A glutamine stands on a helix beside two leucines, with a pair of acidic residues a little further along the same face. This mixed polar and hydrophobic patch belongs to the target, a bacterial DUF1778 domain-containing protein, and the binder is a nanobody. Every structure here is computed, and every effect on binding is a model's judgment of the interface, not a measurement.

Target sequence: MATTVNFTGAVDRDLLKRAKIIAAKTDTSVNALFNAELRHLVETFEAAEATGNQNYRRLLDFSLGRLAGDEAMRALGIDSEEDLFLLMAQAHLPMPRLPDAVTGDMVEQLKSLAG

Starting nanobody: QVQLVESGGGLVQPGGSLRLSCAASGFTVGSAPMGWYRQAPGKQRELVARFLLGGKIKYADSVKGRFTISGDNAKNTVYLQMNSLKPEDTAVYYCNALSIFLRDSDNKANYWGQGTQVTVSS

Numbering runs sequentially along each chain, with no antibody scheme. The glutamine is target Gln90, the leucines are Leu86 and Leu87, and the acids are Glu82 and Asp83. The nanobody's CDR2 lies along this helix, while CDR3 crosses it toward the loops around target Asn53 and Gly77. Each round substitutes nanobody residues in the baseline, the best design so far, and is compared with it.

## Round 1: positions 52 and 109

Leucine 52 to phenylalanine and alanine 109 to glycine make the modelled interaction much weaker. In the baseline, Leu52 of CDR2 rests on target Leu86, while Ala109 of CDR3 touches target Leu87 and forms a backbone hydrogen bond with target Leu76. The variant has no dependable binding geometry. The ring may crowd the helix, or glycine may loosen the loop.

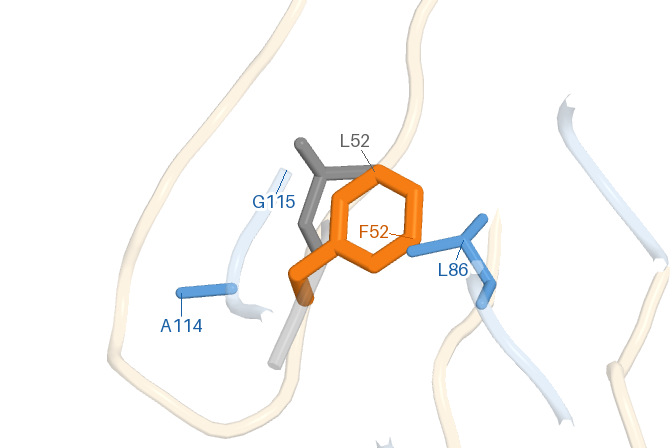
Leucine 52 to phenylalanine, overlaid on the earlier pose near target Leu86, Ala114 and Gly115, with the old side chain gray, the new one orange and target residues blue. Throughout, dashed lines are the polar contacts of just the one model drawn; some don't hold up in repeat predictions, and the text doesn't count them.

## Round 2: positions 50, 99 and 103

Arginine 50 to tyrosine, serine 99 to glutamate and arginine 103 to phenylalanine are strongly disfavored by the calculation. Arg50 of CDR2 forms a salt bridge with target Asp83 and leans on Leu86. In CDR3, Ser99 hydrogen-bonds to target Gln90, and Arg103 only grazes target Thr51. The variant cannot be placed reliably, and the loss of Arg50's charge is one plausible cause.

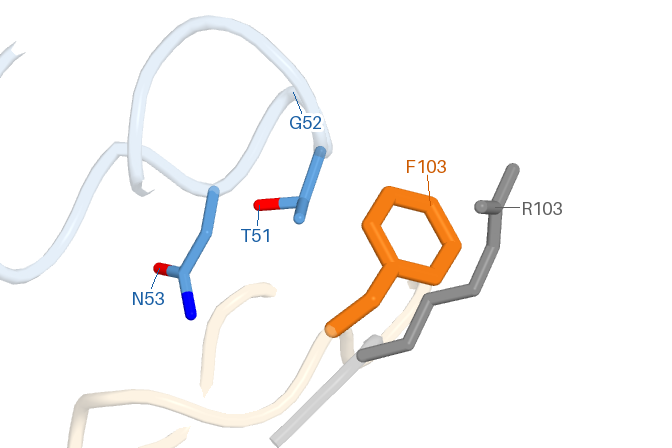
Arginine 103 to phenylalanine, near target Thr51, Gly52 and Asn53.

## Round 3: positions 98 and 102

With leucine 98 to arginine and leucine 102 to threonine, both in CDR3, the nanobody is predicted to bind far more weakly. Leu98 sits against target Asp83, Leu86 and Leu87, whereas Leu102 bonds to target Asn53 through its backbone. No convincing complex emerges. Despite the nearby acid, burying arginine against leucines is probably costly.

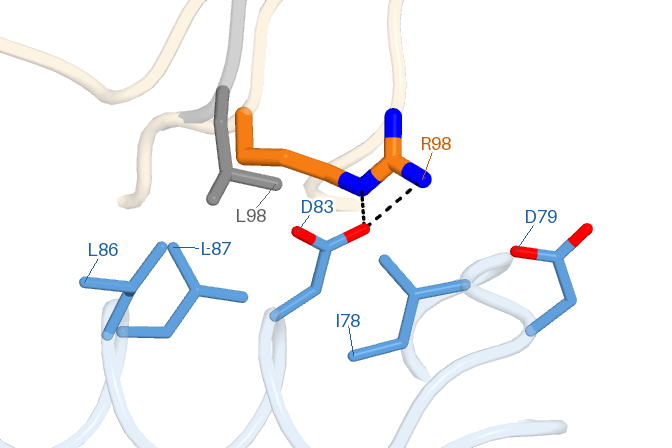
Leucine 98 to arginine, among target Asp83, Leu86 and Leu87.

## Round 4: positions 58 and 98

Lysine 58 to leucine and leucine 98 to serine sharply weaken the modelled interaction. Lys58 of CDR2 pairs with target Glu82, a salt bridge leucine cannot make, and serine is too small to cover the target leucines as Leu98 does. Either loss could explain why the model finds no settled arrangement.

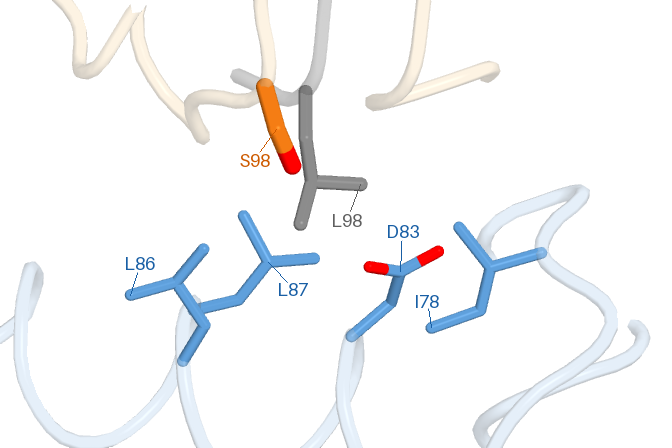
Leucine 98 to serine, beside target Asp83, Leu86 and Leu87.

## Round 5: positions 53 and 102

The calculation disfavors leucine 53 to isoleucine together with leucine 102 to isoleucine. Ile53 of CDR2 still lies on target Ala89 and Gln90, and Ile102 keeps the backbone bond to target Asn53. Elsewhere, CDR3 gains packing on target Ala47, Ile78 and Ala91, while nanobody Asn110 loses its hydrogen bond to the backbone of target Gly77. These shifts do not clearly explain the decline.

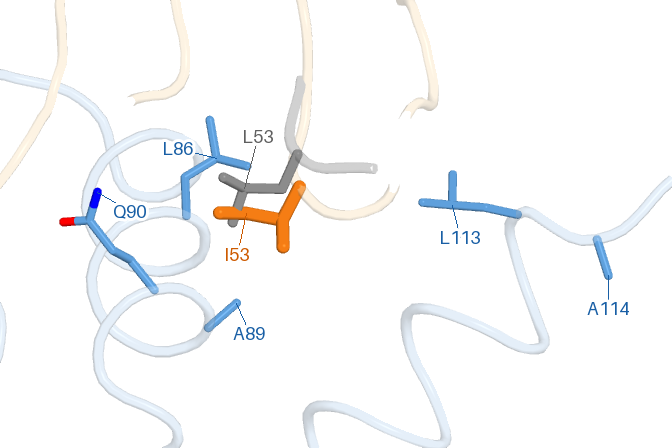
Leucine 53 to isoleucine, near target Leu86, Ala89 and Gln90.

## Round 6: positions 101 and 103

Phenylalanine 101 to proline and arginine 103 to serine give much weaker predicted binding. Phe101 of CDR3 spans target Thr44, Ala48 and Gln90, while Arg103 is peripheral. The variant's placement is uncertain, but proline restricts the backbone and removes its amide hydrogen, so it may distort the loop.

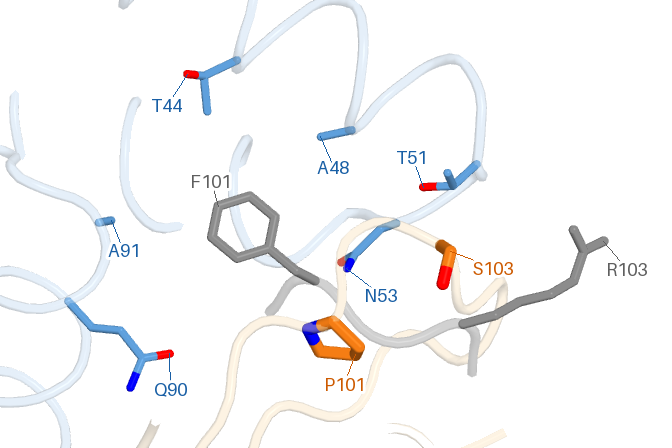
Phenylalanine 101 to proline and arginine 103 to serine, near target Thr44, Ala48, Thr51 and Gln90.

## Round 7: positions 98 and 109

After leucine 98 to phenylalanine and alanine 109 to methionine, the modelled interaction is far weaker. Both original residues touch target Leu87, and both replacements are larger. The model cannot dock this variant convincingly, possibly because the space around that leucine is already filled.

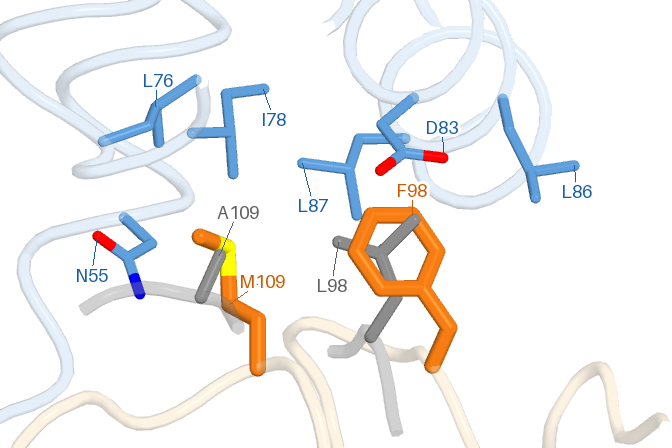
Leucine 98 to phenylalanine and alanine 109 to methionine, around target Leu76, Leu86 and Leu87.

## Round 8: positions 52, 99 and 104

Leucine 52 to serine, serine 99 to glutamate and aspartate 104 to leucine are heavily disfavored by the calculation. Leu52 covers target Leu86, Ser99 bonds to target Gln90, and Asp104 of CDR3 just brushes target Asn53. No reliable complex forms in the model. Glutamate may be too long for position 99, though it has appeared only alongside other substitutions.

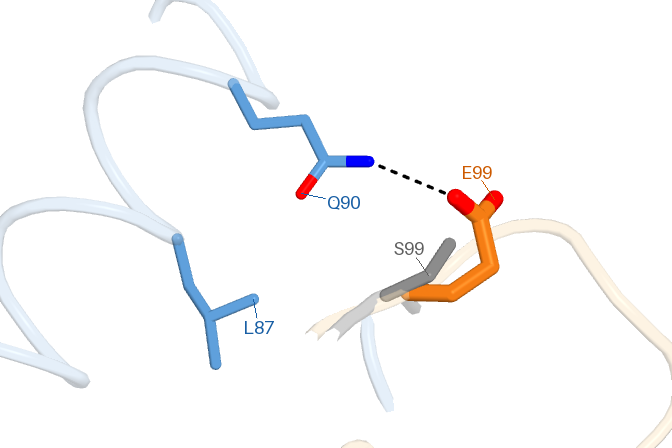
Serine 99 to glutamate, beside target Leu87 and Gln90.

## Round 9: positions 100 and 101

A nanobody with isoleucine 100 to leucine and phenylalanine 101 to tyrosine is predicted to bind more weakly. Ile100 of CDR3 nestles among target Asn55, Tyr56, Leu59 and Leu87, with its backbone bonded to Gln90, and Phe101 packs next to it. Both substitutions are conservative, yet the variant lacks a trustworthy pose, and the old contacts do not say why.

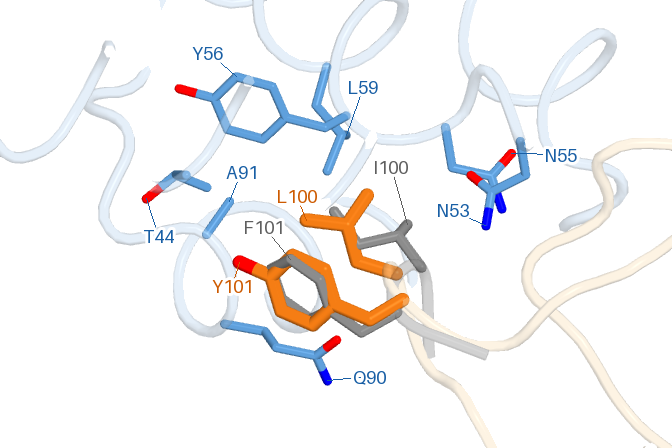
Isoleucine 100 to leucine and phenylalanine 101 to tyrosine, near target Thr44, Tyr56, Leu59 and Gln90.

## Round 10: positions 33 and 100

Proline 33 to isoleucine and isoleucine 100 to tryptophan make the modelled interaction stronger. Where Pro33 of CDR1 hardly reaches target Gln90, Ile33 packs on it and on Leu86. Trp100 keeps target Tyr56 and Leu59, gives up packing on Asn55 and Leu87, and reaches Thr44, Gln90 and Ala91. Its backbone adds bonds to target Asn53 and Asn55.

Among the costs, nanobody Leu98 loses its backbone bond to target Gln90, and Phe101 leaves target Thr44. The broad indole probably fills the space between helices better, but Ile33 may share the credit. Both substitutions enter the baseline.

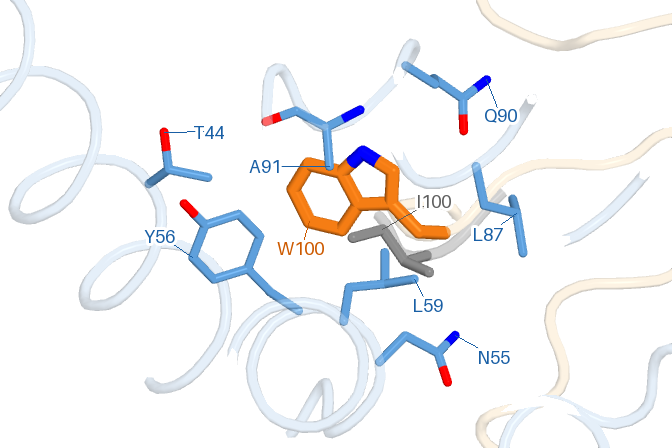
Isoleucine 100 to tryptophan, among target Thr44, Tyr56, Leu59, Gln90 and Ala91.

## Round 11: positions 56 and 102

Predicted binding becomes far weaker with lysine 56 to proline and leucine 102 to glutamate. Lys56 of CDR2 rests on target Gly115, and Leu102 now only skims target Asn53. Such light contacts hardly explain why the model can no longer position the nanobody, although proline could bend CDR2 out of shape.

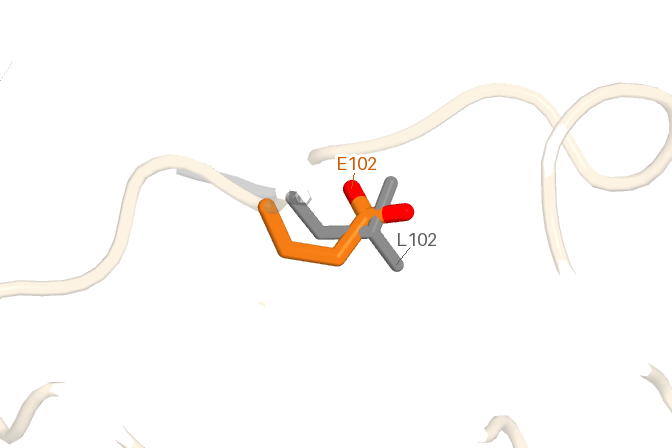
Leucine 102 to glutamate, with no target residue close enough to be drawn.

## Round 12: positions 32 and 50

Alanine 32 to threonine and arginine 50 to lysine leave the modelled interaction essentially unchanged. Thr32 of CDR1, like the alanine, only grazes target Gln90. Lys50 keeps the salt bridge with target Asp83 but not the packing on Leu86, which suggests that charge is the main requirement here. Nanobody Asn107 loses its bonds to target Gln54 and Arg58, while Leu102 regains one to target Asn53. Neither substitution is kept.

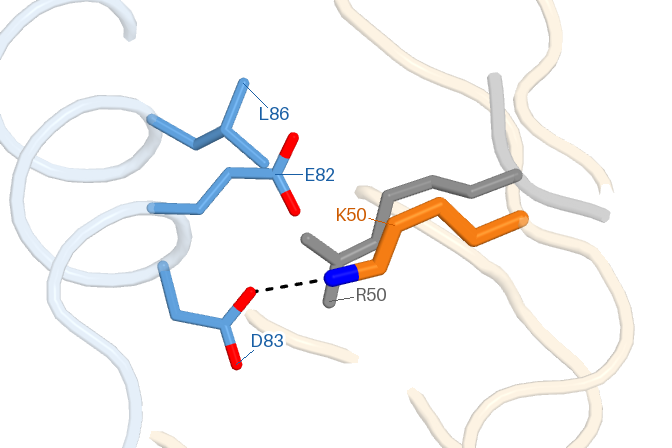
Arginine 50 to lysine, facing target Glu82, Asp83 and Leu86.

## Round 13: positions 30, 101 and 102

Glycine 30 to serine, phenylalanine 101 to leucine and leucine 102 to phenylalanine are favored by the calculation. Position 30 in CDR1 has no lasting target contact either way. Leu101 only brushes target Gln90, where the ring had packed, and Phe102 bonds to target Asn53 through its backbone. Nanobody Ser99 now hydrogen-bonds to target Gln90, and Asn110 packs on target Ile78. The benefit may come from a better-seated loop, and all three substitutions are carried forward.

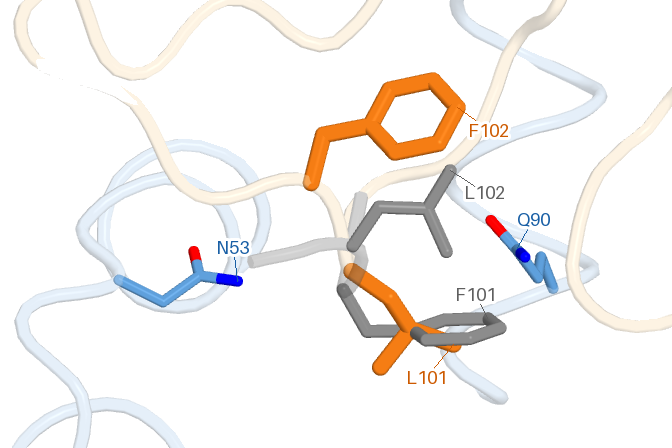
Phenylalanine 101 to leucine and leucine 102 to phenylalanine, near target Asn53 and Gln90.

## Round 14: positions 52, 98 and 101

Combining leucine 52 to isoleucine, leucine 98 to phenylalanine and leucine 101 to phenylalanine greatly weakens the modelled interaction. Leu52 and Leu98 both pack on target Leu86, while Leu101 is barely engaged. The variant finds no consistent fit. Phe98 also appears in round 7, so crowding there is a reasonable suspicion, though unproven.

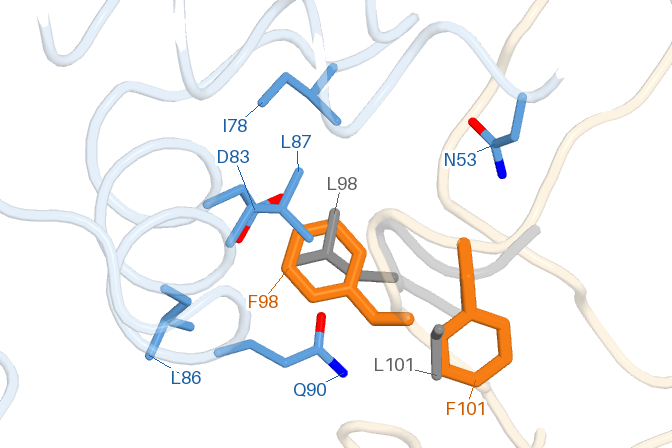
Leucine 98 to phenylalanine and leucine 101 to phenylalanine, near target Asn53, Leu86, Leu87 and Gln90.

## Round 15: positions 103 and 110

With arginine 103 to valine and asparagine 110 to serine, the nanobody is predicted to bind more tightly. Arg103 lies on target Thr51, whereas Val103 packs on target Asn53, as Trp100 now does too. Ser110 trades packing on target Ile78 for glancing contact with Leu76, Gly77 and Ile78. Smaller side chains may let CDR3 settle closer around target Asn53. Both substitutions join the baseline.

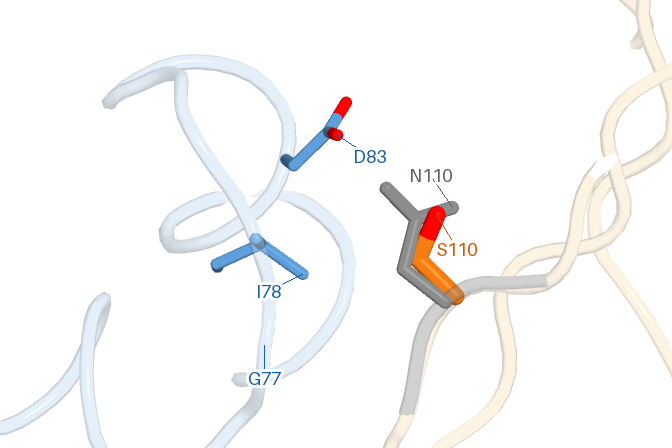
Asparagine 110 to serine, beside target Gly77, Ile78 and Asp83.

## Round 16: positions 98, 101 and 110

The calculation strongly disfavors leucine 98 to proline, leucine 101 to tyrosine and serine 110 to valine. Of the original residues, only Leu98 is firmly engaged, against target Asp83, Leu86 and Leu87. The variant's pose is unresolved, but proline would plausibly both shrink that packing and kink the base of CDR3.

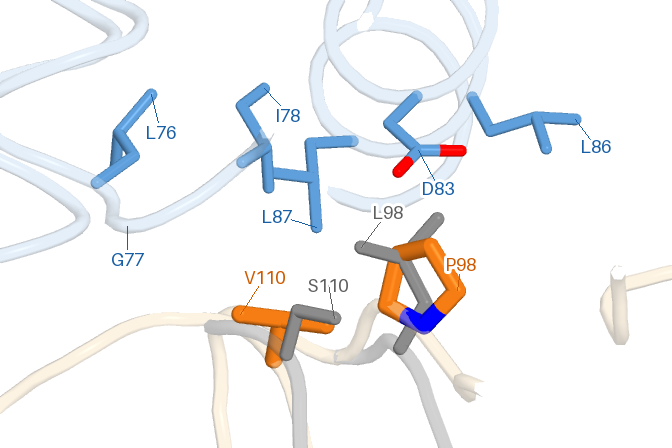
Leucine 98 to proline and serine 110 to valine, near target Ile78, Asp83, Leu86 and Leu87.

## Round 17: positions 50, 99 and 101

Arginine 50 to tryptophan, serine 99 to threonine and leucine 101 to valine make the modelled interaction much weaker. Arg50 now bridges to both target Glu82 and Asp83, whereas Trp50 only packs, on target Glu82, Leu86 and Leu113. Thr99 keeps the bond to target Gln90, and Val101 gains a backbone bond to target Asn53. Nanobody Trp100 loses its packing on target Asn53, and Asn107 its bond to target Asn55. The missing salt bridges are the likeliest cause.

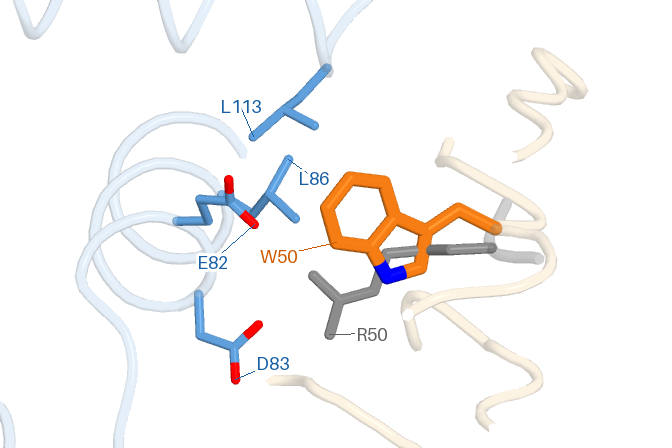
Arginine 50 to tryptophan, against target Glu82, Asp83, Leu86 and Leu113.

## Round 18: positions 50 and 100

Arginine 50 to lysine and tryptophan 100 to isoleucine yield far weaker predicted binding. Lys50 holds target Asp83 and Leu86 but lets go of Glu82. Ile100 keeps the backbone bonds and touches target Asn55, yet no longer packs on Thr44 or Asn53. New contacts from nanobody Phe102 and Lys108 do not compensate. Since lysine is tolerated in round 12, the lost tryptophan probably matters more, although the baseline differs.

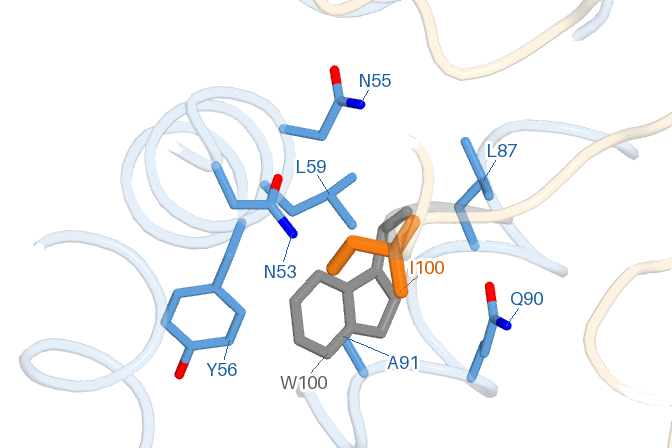
Tryptophan 100 to isoleucine, among target Asn53, Tyr56, Leu59, Gln90 and Ala91.

## What the target wants

The best design comes from round 15 and carries Ser30, Ile33, Trp100, Leu101, Phe102, Val103 and Ser110. It is predicted to bind far more tightly than the start, with moderate confidence in the modelled interface.

Final nanobody: QVQLVESGGGLVQPGGSLRLSCAASGFTVSSAIMGWYRQAPGKQRELVARFLLGGKIKYADSVKGRFTISGDNAKNTVYLQMNSLKPEDTAVYYCNALSWLFVDSDNKASYWGQGTQVTVSS

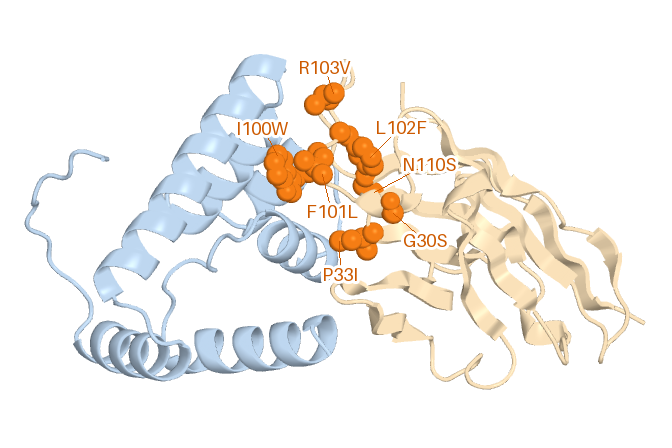
The final complex, with the target pale blue, the nanobody pale orange and the side chains that differ from the start as orange spheres.

The predictions favor positive charge opposite target Glu82 and Asp83, supplied by nanobody Arg50 and Lys58. They favor medium aliphatic side chains along the same helix, with nanobody Ile33, Leu52 and Leu98 on target Leu86, and Leu53 on target Ala89 and Gln90. A large aromatic suits position 100, where tryptophan spans target Thr44, Tyr56, Leu59 and Ala91.

Small residues complete the modelled fit: nanobody Ser99 bonds to target Gln90, Val103 packs on target Asn53, and Ala109 sits against target Leu76 and Leu87. Hydrogen bonds from positions 100, 102, 107 and 109 rely largely on the backbone, so the shape of CDR3 appears worth preserving.

The calculations argue against aromatics at position 50, glutamate at 99, new prolines in the binding loops, and replacing Leu52 or Leu98. Every round changes several residues at once, so each of these preferences remains an inference.